# Designing a nanobody against Protein C10, swap by swap

The target is Protein C10 from Endopterygota: MASVPGFTLETAKAILTDVLTALNTPENLQKLAEAKENSGNEMLKMMQFVFPLVTQIQMDIIKNYGFPEGREGTVQFAQLIRALEREDSEIAQLHNQVRSYFLPPVTINSSTEASL

The starting nanobody, numbered sequentially along its chain, is: QVQLVESGGGMVQPGGSLRLSCAASGFTFSDADMSWVRRAPGKGPEWVSYIDSGSNLILYADSVKGRFTISRDNAKNTLYLQMNSLKPEDTALYYCARVELDGGFSVYWGQGTQVTVSS

Folding the sequences together gives this model.
């Protein structure tokens, strides 16, 4: 989907690179490391601690490129990136790097009791 | 309305194999990122594996890496989990999950299929 005027493959790469740069600042790496330690592989804790943090960092970047603030802009960006990644392997690689920040550190620990 | 129906669970001895399937409907499966999640007795849901819509990003929990293989058939709207070298610790209710990381976070679950590994 190309509903944002002037959106190009080059702009998409720039935005994804800016998102990755923001995720890799010392401040954000510290916050992410702490959030991931608190969560382990527990899905409910990941939804509470990790996902909102990564999502907010991405939202802060894409609004600087003309996307609407909040969920509307994030959805529009995601749709455009998914369309472009089918045609460009570099975009696909960059997008995969961003998605990996949402996922757990893949170590299974004993979990605490949880209710449904 | 999203529907996810898991199948293929059962009882096996340690070292055995099972293949789980998940039939998806009510959404465009080929655009969706998918996961397997499990819930062991007395524990909360635990992430097992993830596959993106194009099968370009595939991830596993350390405890299953090398033994489990996630795959998908977008033409059949089906997600799979091949489980080899099963251990008693793999005993759990296994859920197929649709994960929306883009545009915020949402997780949709099926009813689950029981896997029991015991001698």
């Amino acid at each position: 989907m190309a509903s944002v005027p002037g959106f190009t493959l080059e702009t998409a790469k720039a935005i994804l690179t800016d998102v990755l740069t923001a995720l890799n600042t010392p401040e954000n790496l510290q916050k992410l490391a702490e959030a991931k330690e608190n969560s382990g592989n527990e899905m409910l804790k990941m939804m509470q601690f990790v996902f909102p943090l990564v999502t907010q960092i991405q939202m802060d970047i894409i609004k600087n490129y003309g996307f609407p603030e909040g969920r509307e802009g994030t959805v529009q960006f995601a749709q455009l990136i998914r369309a472009l990644e089918r045609e460009d392997s570099e975009i696909a690689q960059l997008h995969n790097q961003v998605r990996s920040y949402f996922l757990p550190p893949v170590t299974i620990n004993s979990s605490t009791e949880a209710s449904l | 309305q999203v529907q996810l129906v898991e199948s293929g669970g059962g009882m096996v001895q340690p070292g055995g194999s099972l293949r789980l399937s998940c039939a998806a409907s009510g959404f465009t499966f080929s655009d969706a990122d998918m996961s397997w999640v499990r819930r062991a007795p007395g524990k909360g849901p635990e992430w097992v594996s993830y596959i993106d819509s194009g099968s370009n990003l595939i991830l596993y929990a350390d405890s299953v890496k090398g033994r489990f293989t996630i795959s998908r058939d977008n033409a059949k709207n089906t997600l799979y989990l091949q489980m080899n070298s099963l251990k008693p610790e793999d005993t759990a209710l296994y859920y197929c999950a649709r994960v929306e990381l883009d545009g915020g976070f949402s997780v949709y679950w099926g009813q689950g299929t029981q896997v029991t590994v015991s001698s």

Nothing here is measured, as every structure and outcome is a computed prediction.

## S53D, L101H and D102E

Problem: Is predicted binding gained or reduced with the binder swaps S53D in CDR2 and L101H and D102E in CDR3?

Solution: Reduced. Neither design can be placed reliably on the target, so contacts cannot explain why. The start remains the incumbent, the best design so far and the basis of the next variant.

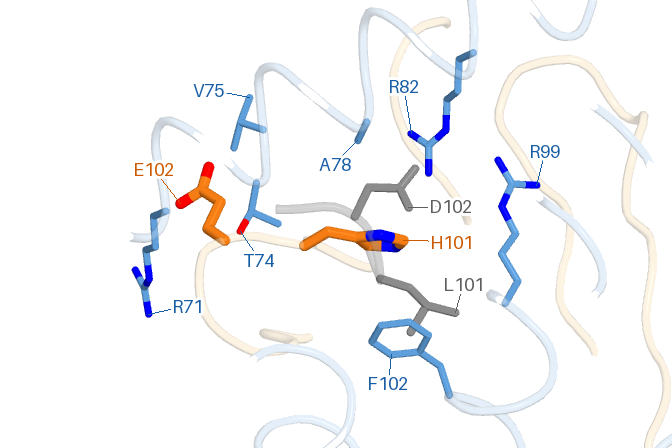
L101H and D102E near target R82, R99 and F102, with old side chains gray, new ones orange and target residues blue. These views use one predicted model apiece and draw its polar contacts as dashes; the description keeps to bonds found in a majority of the models.

## E100T and G103Y

Problem: Relative to the incumbent, is the variant with E100T and G103Y in CDR3 predicted to bind more tightly or more loosely?

Solution: Neither; modelled affinity is about the same. Removing a charge and adding a ring leaves the binder's placement uncertain, and neither swap is kept.

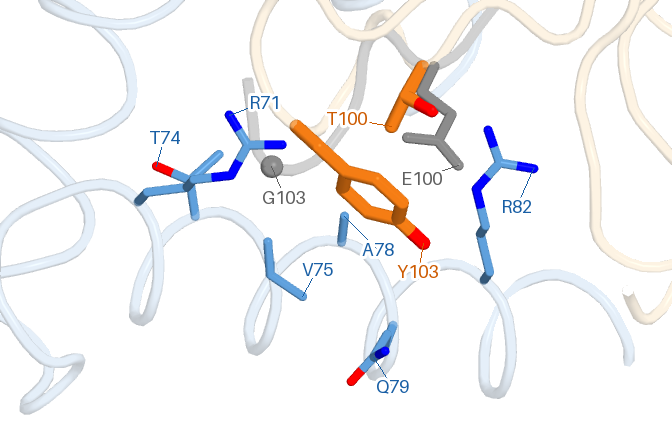
E100T and G103Y, with target V75, A78 and R82.

## S53V and L57I

Problem: Would you call S53V with L57I, both in CDR2, a gain or a loss for predicted binding?

Solution: Seemingly a loss. Both swaps bring in hydrophobic side chains that branch near the backbone, but without a dependable complex the cause is unclear. The start stays.

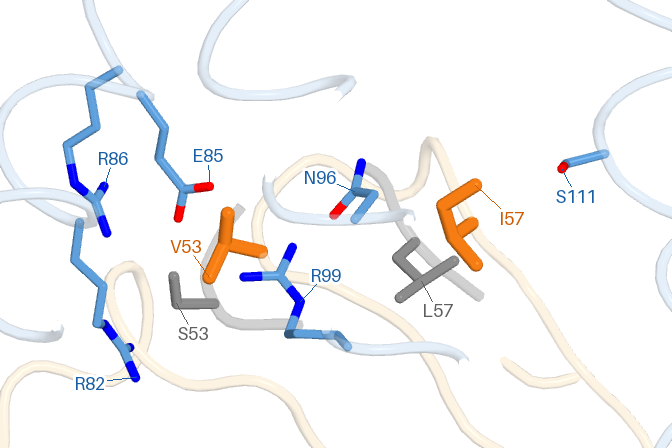
S53V and L57I, with target R82, E85, N96 and R99.

## D102L and V107L

Problem: Are D102L and V107L in CDR3 likely to hurt the interaction?

Solution: No, it is predicted to stay about the same. This variant does adopt a defined position: binder L102 rests against target H95 and V98 and hydrogen-bonds through its backbone to target Q58, while binder L107 grazes target M43. These contacts bring no clear advantage, so the start is retained.

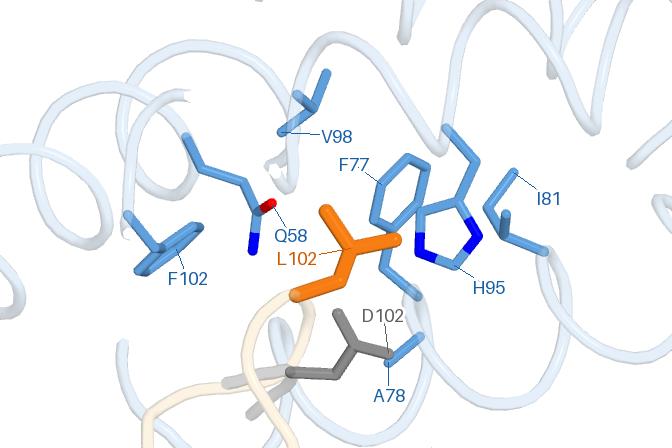
D102L, with target Q58, H95 and V98.

## L59H and F105W

Problem: Is predicted binding gained or reduced with L59H in CDR2 and F105W in CDR3?

Solution: Gained. Unlike the start, this variant settles onto the target. Binder H59 lies against target L103 and P104 and hydrogen-bonds to the P104 backbone, which a leucine side chain cannot do. Binder W105 covers target M47, F51 and P52, a nonpolar patch suited to a broad ring. Either swap could be responsible, and both enter the new incumbent.

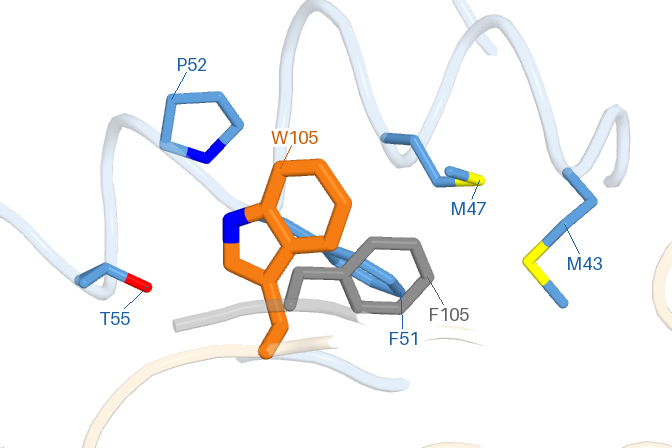
F105W, with target M47, F51 and P52.

## D52G, L101G and V107L

Problem: Is the variant with D52G in CDR2 and L101G and V107L in CDR3 a tighter or a looser binder than the incumbent?

Solution: Looser, by prediction. In the incumbent, D52 forms a salt bridge with target R99, L101 meets target F51 and F102, and V107 meets target M47. The variant has no reliable placement, plausibly because the glycines remove useful side chains and make the loops floppier. It is discarded.

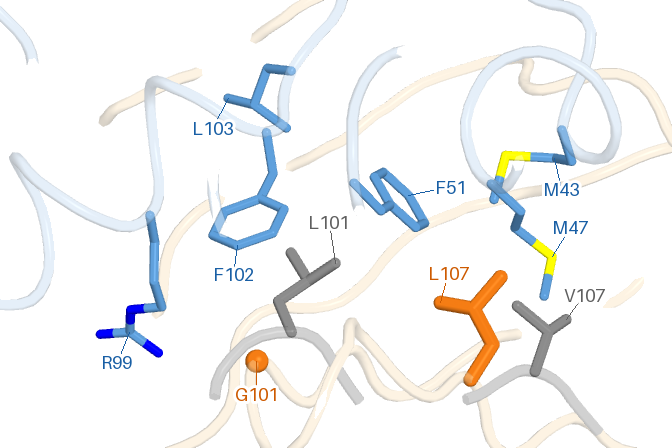
L101G and V107L, with target M47, F51 and F102.

## N56T, G103Y and W105F

Problem: In your view, is N56T in CDR2 with G103Y and W105F in CDR3 a gain or a loss for modelled binding?

Solution: Seemingly a gain. Binder T56 hydrogen-bonds to target N96, which the asparagine only brushes. Binder Y103 sits firmly against target V75 and A78, where glycine offers little surface. The smaller F105 keeps target F51 and P52 but gives up M47, and the binder's framework W47 shifts from target F51 and L103 to N41. All three swaps carry forward, though they need not all help.

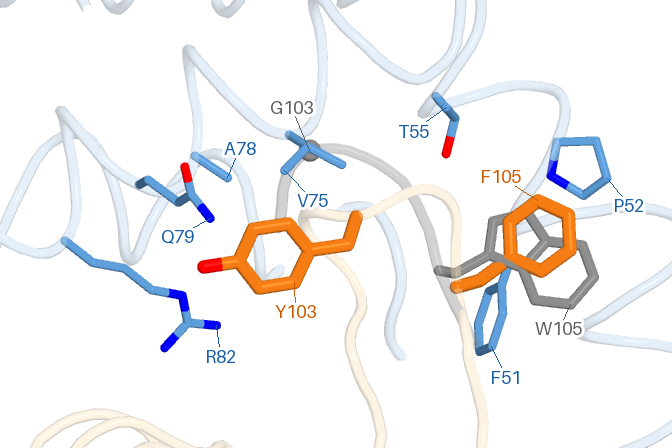
G103Y and W105F, with target F51, P52, V75 and A78.

## D31R and D102N

Problem: Could you say whether D31R in CDR1 and D102N in CDR3 are likely to hurt the interaction?

Solution: Yes, they are predicted to hurt it. Binder R31 keeps a backbone hydrogen bond to target R82, but a salt bridge with target R86 becomes a meeting of positive charges. Binder N102 still touches the target, yet lacks the aspartate's salt bridge to R82 and hydrogen bond to H95. Binder L57 and V107 also lose contacts. These target arginines appear to favor acidic partners, and the incumbent stands.

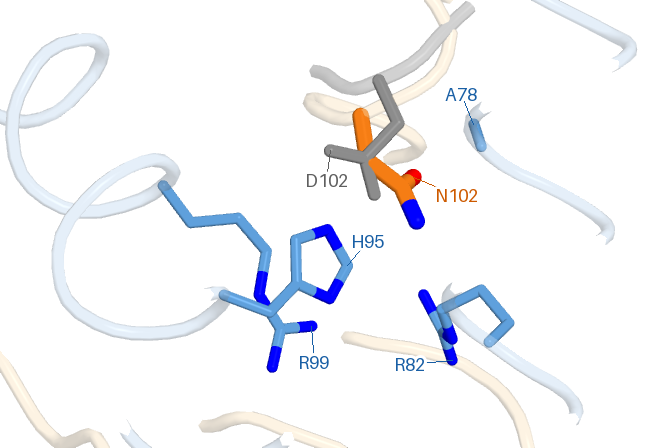
D102N, with target A78, R82 and H95.

## T56D and Y103L

Problem: Is computed binding gained or reduced with T56D in CDR2 and Y103L in CDR3?

Solution: Reduced. Binder D56 loses the threonine's hydrogen bond to target N96, perhaps because a carboxylate cannot donate one. Binder L103 still reaches target V75 and A78, but binder W47, L57 and V107 part from target N41, R99 and M47, respectively. Neither swap is kept.

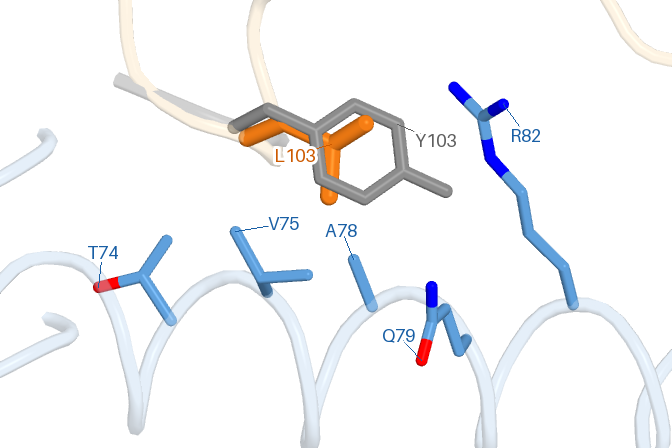
Y103L, with target V75 and A78.

## T56E and F105Q

Problem: Relative to the incumbent, is the variant with T56E in CDR2 and F105Q in CDR3 expected to be tighter or looser?

Solution: Looser, as modelled. Binder E56 only skims target A92 and N96, without the hydrogen bond. Polar Q105 leaves target F51 and P52 for a glancing contact with R71, suggesting that the nonpolar patch needs a nonpolar partner. Either loss could matter, and the incumbent stays.

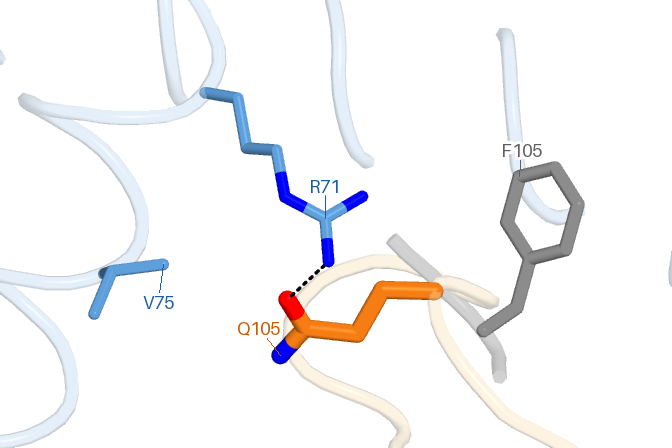
F105Q, with target R71 and V75 and the old binder overlaid on the new pose.

## T56S, H59L and Y103G

Problem: Would you judge T56S and H59L in CDR2, with Y103G in CDR3, a gain or a loss for predicted binding?

Solution: Seemingly a loss. Binder S56 preserves the hydrogen bond to target N96, and L59 still touches target L103. Binder G103 gains a backbone hydrogen bond to target R71 but no longer covers V75 and A78. The missing ring is a plausible cause, although binder W47 and L57 lose contacts too and no swap is isolated. All are dropped.

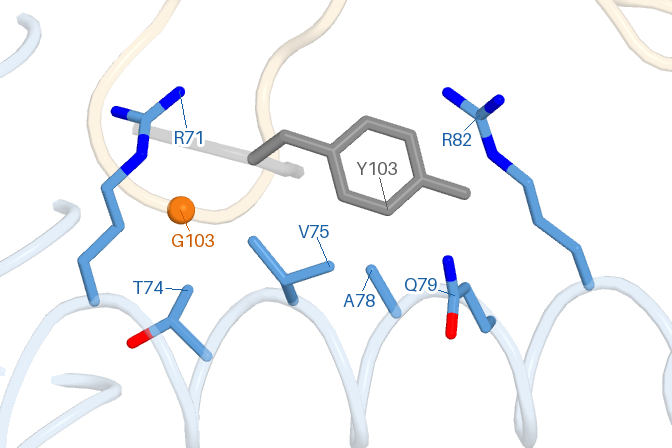
Y103G, with target R71, V75 and A78.

## D52N and L101F

Problem: Are D52N in CDR2 and L101F in CDR3 likely to hurt the interaction?

Solution: No, they are predicted to help. Binder N52 gives up the salt bridge with target R99 but stays against it and hydrogen-bonds to target N96. Binder F101 keeps the leucine's contacts with target F51 and F102 and extends to target L103, while framework P45 gains contact with target M43. Fuller hydrophobic packing may outweigh the lost charge pair. This variant becomes the incumbent.

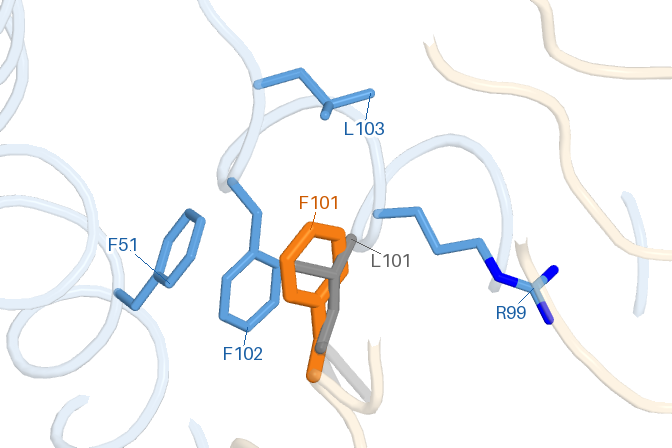
L101F, with target F51, F102 and L103.

## D31S and E100R

Problem: Is predicted binding gained or reduced with D31S in CDR1 and E100R in CDR3?

Solution: Reduced. Binder S31 retains the backbone bond to target R82 but trades the salt bridge with target R86 for a hydrogen bond. Binder E100 lightly touches target R82, whereas R100 finds no lasting partner. Making the binder more positive beside these arginines is probably unfavorable. The incumbent holds.

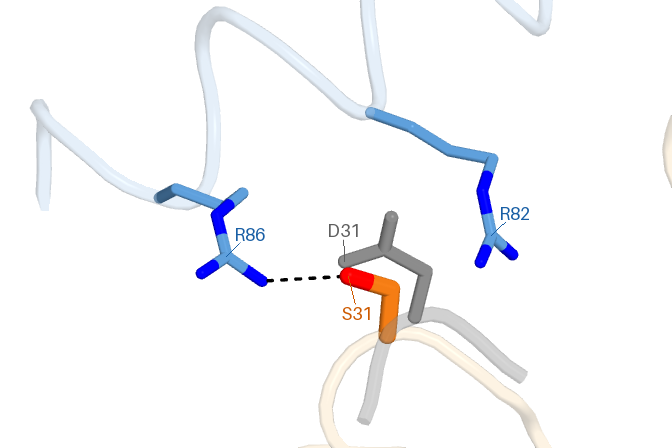
D31S, with target R82 and R86.

## N52H and F105W

Problem: Is the variant with N52H in CDR2 and F105W in CDR3 a tighter or a looser binder than the incumbent?

Solution: Far tighter, by prediction. Binder H52 still leans on target R99 and exchanges the hydrogen bond to N96 for bonds to target E85 and R99. Binder W105 adds target P52 to the M47 and F51 that phenylalanine reaches here.

Elsewhere, binder S53, the T56 backbone and D62 gain hydrogen bonds to target R82, N96 and T107, respectively. Binder D33 loses its salt bridge to target R99, and D102 its hydrogen bond to target H95. This spread suggests that the pair helps the whole binder seat better. Both swaps carry forward.

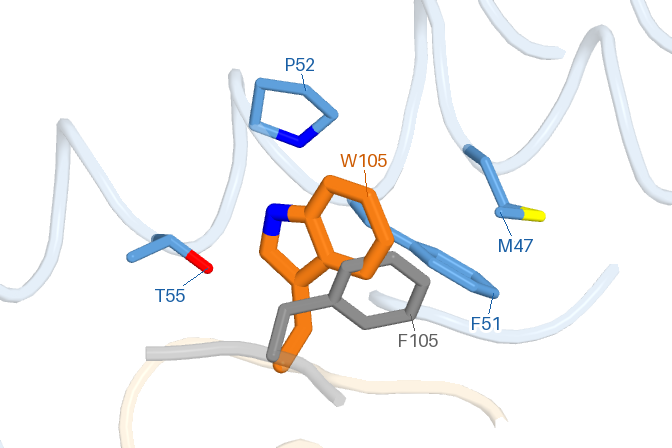
F105W, with target M47, F51, P52 and T55.

## Y50L, H52D and F101N

Problem: Would you kindly say whether Y50L and H52D in CDR2, with F101N in CDR3, make a gain or a loss?

Solution: Seemingly a large loss in predicted binding. The incumbent's Y50 and F101 both touch target L103, with F101 also against target F51 and F102, and H52 bonds to target E85 and R99. The variant cannot be placed with confidence. Earlier designs dock with D52, so losing the two rings at this hydrophobic surface seems the likelier cause. The swaps are rejected.

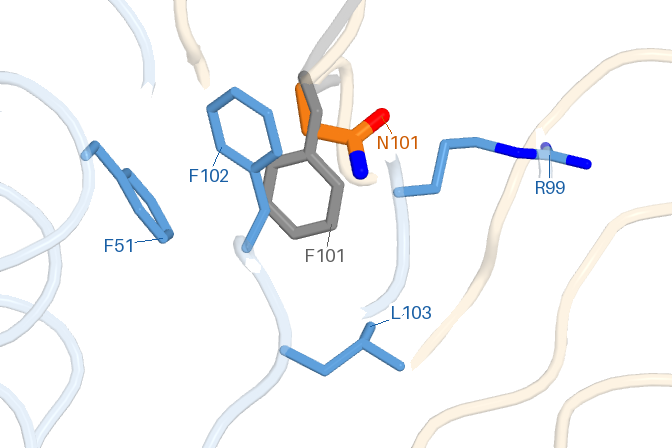
F101N, with target F51, F102 and L103.

## Y103F and G104R

Problem: Could you let me know whether Y103F and G104R in CDR3 are likely to hurt the interaction?

Solution: Yes, they are predicted to hurt it badly. Binder F103 keeps target V75 and A78 but, lacking the hydroxyl, loses the hydrogen bond to target R82, along with the packing there. Binder G104 just skirts target T55 and T74, while bulky R104 presses against the similarly charged target R71. Binder W47, D62 and V99 also lose contacts. Either swap could do the damage, and neither is kept.

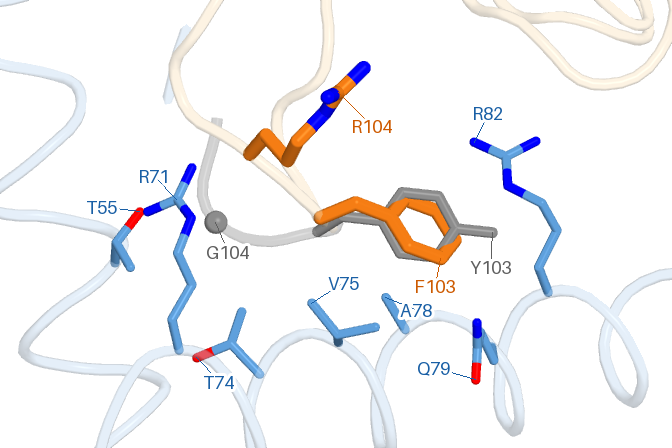
Y103F and G104R, with target R71, V75, A78 and R82.

## F101P and Y103F

Problem: Is modelled binding gained or reduced with F101P and Y103F in CDR3?

Solution: Greatly reduced. Binder P101 retains target F102 but loses F51 and L103, and proline may also distort the loop. Binder F103 lies along target T74, V75 and A78, again without the bond to R82, and binder S53 loses its own bond to that arginine. The hydroxyl may well matter, but Y103F is never tried alone. The incumbent remains.

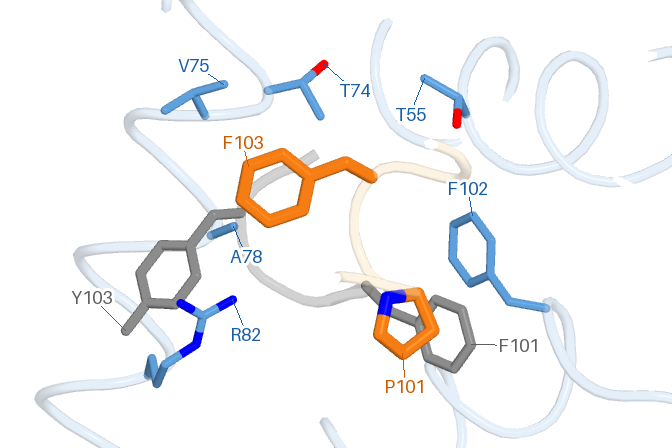
F101P and Y103F, with target V75, A78, R82 and F102 and the old binder overlaid on the new pose.

## H59L and W105F

Problem: Relative to the incumbent, is the variant with H59L in CDR2 and W105F in CDR3 tighter or looser?

Solution: Far looser, as computed. Binder L59 keeps target L103 but loses V106, and F105 keeps target M47 and F51 but loses P52. Binder P45, W47 and H52 also shed packing contacts. W105F is part of an earlier improvement, so its effect may depend on its neighbors, or H59L may bear much of the cost. Both swaps are dropped.

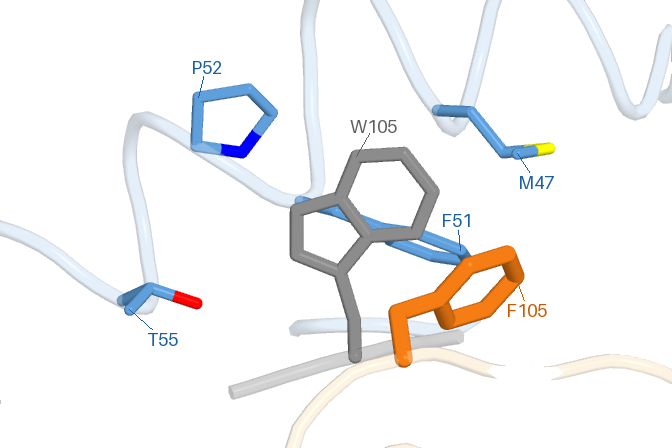
W105F, with target M47, F51 and P52.

## What the target wants from a binder

The best design carries D52H, N56T, L59H, L101F, G103Y and F105W. It has a confidently modelled interface and is predicted to bind far better than the start.

Its sequence is: QVQLVESGGGMVQPGGSLRLSCAASGFTFSDADMSWVRRAPGKGPEWVSYIHSGSTLIHYADSVKGRFTISRDNAKNTLYLQMNSLKPEDTALYYCARVEFDYGWSVYWGQGTQVTVSS

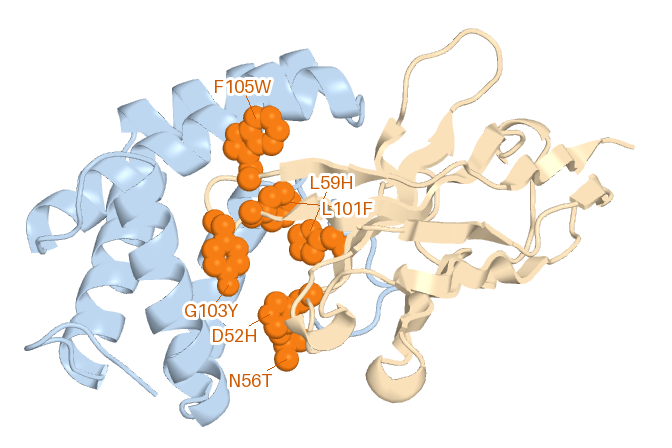
The final complex, with the target pale blue, the binder pale orange and side chains that differ from the start as orange spheres.

Because the swaps come in groups, each position's preference is an inference. The predictions favor aromatic CDR3 side chains on the target's nonpolar surfaces: binder F101 against target F51, F102 and L103, and binder W105 against target M47, F51 and P52. At binder position 103 they favor tyrosine, whose ring covers target V75 and A78 while its hydroxyl can bond to R82.

Around the target's arginines, they favor acids and hydrogen-bonding groups. Binder D31 and D33 engage target R82, D102 pairs with R82 and R99, and H52 links target E85 and R99. A small hydroxyl side chain at binder position 56 suits target N96, and histidine at 59 suits target L103 and V106. The binder's framework contributes too, with V37, P45, W47 and W109 gathered around target M43.

The predictions disfavor variants that add positive charge at binder positions 31, 100 or 104, neutralize D102 once the interface has formed, or put an acid at 56. They also disfavor those with glycine, proline or a polar residue at 101, a replacement for the tyrosine at 103, or glutamine in place of the ring at 105.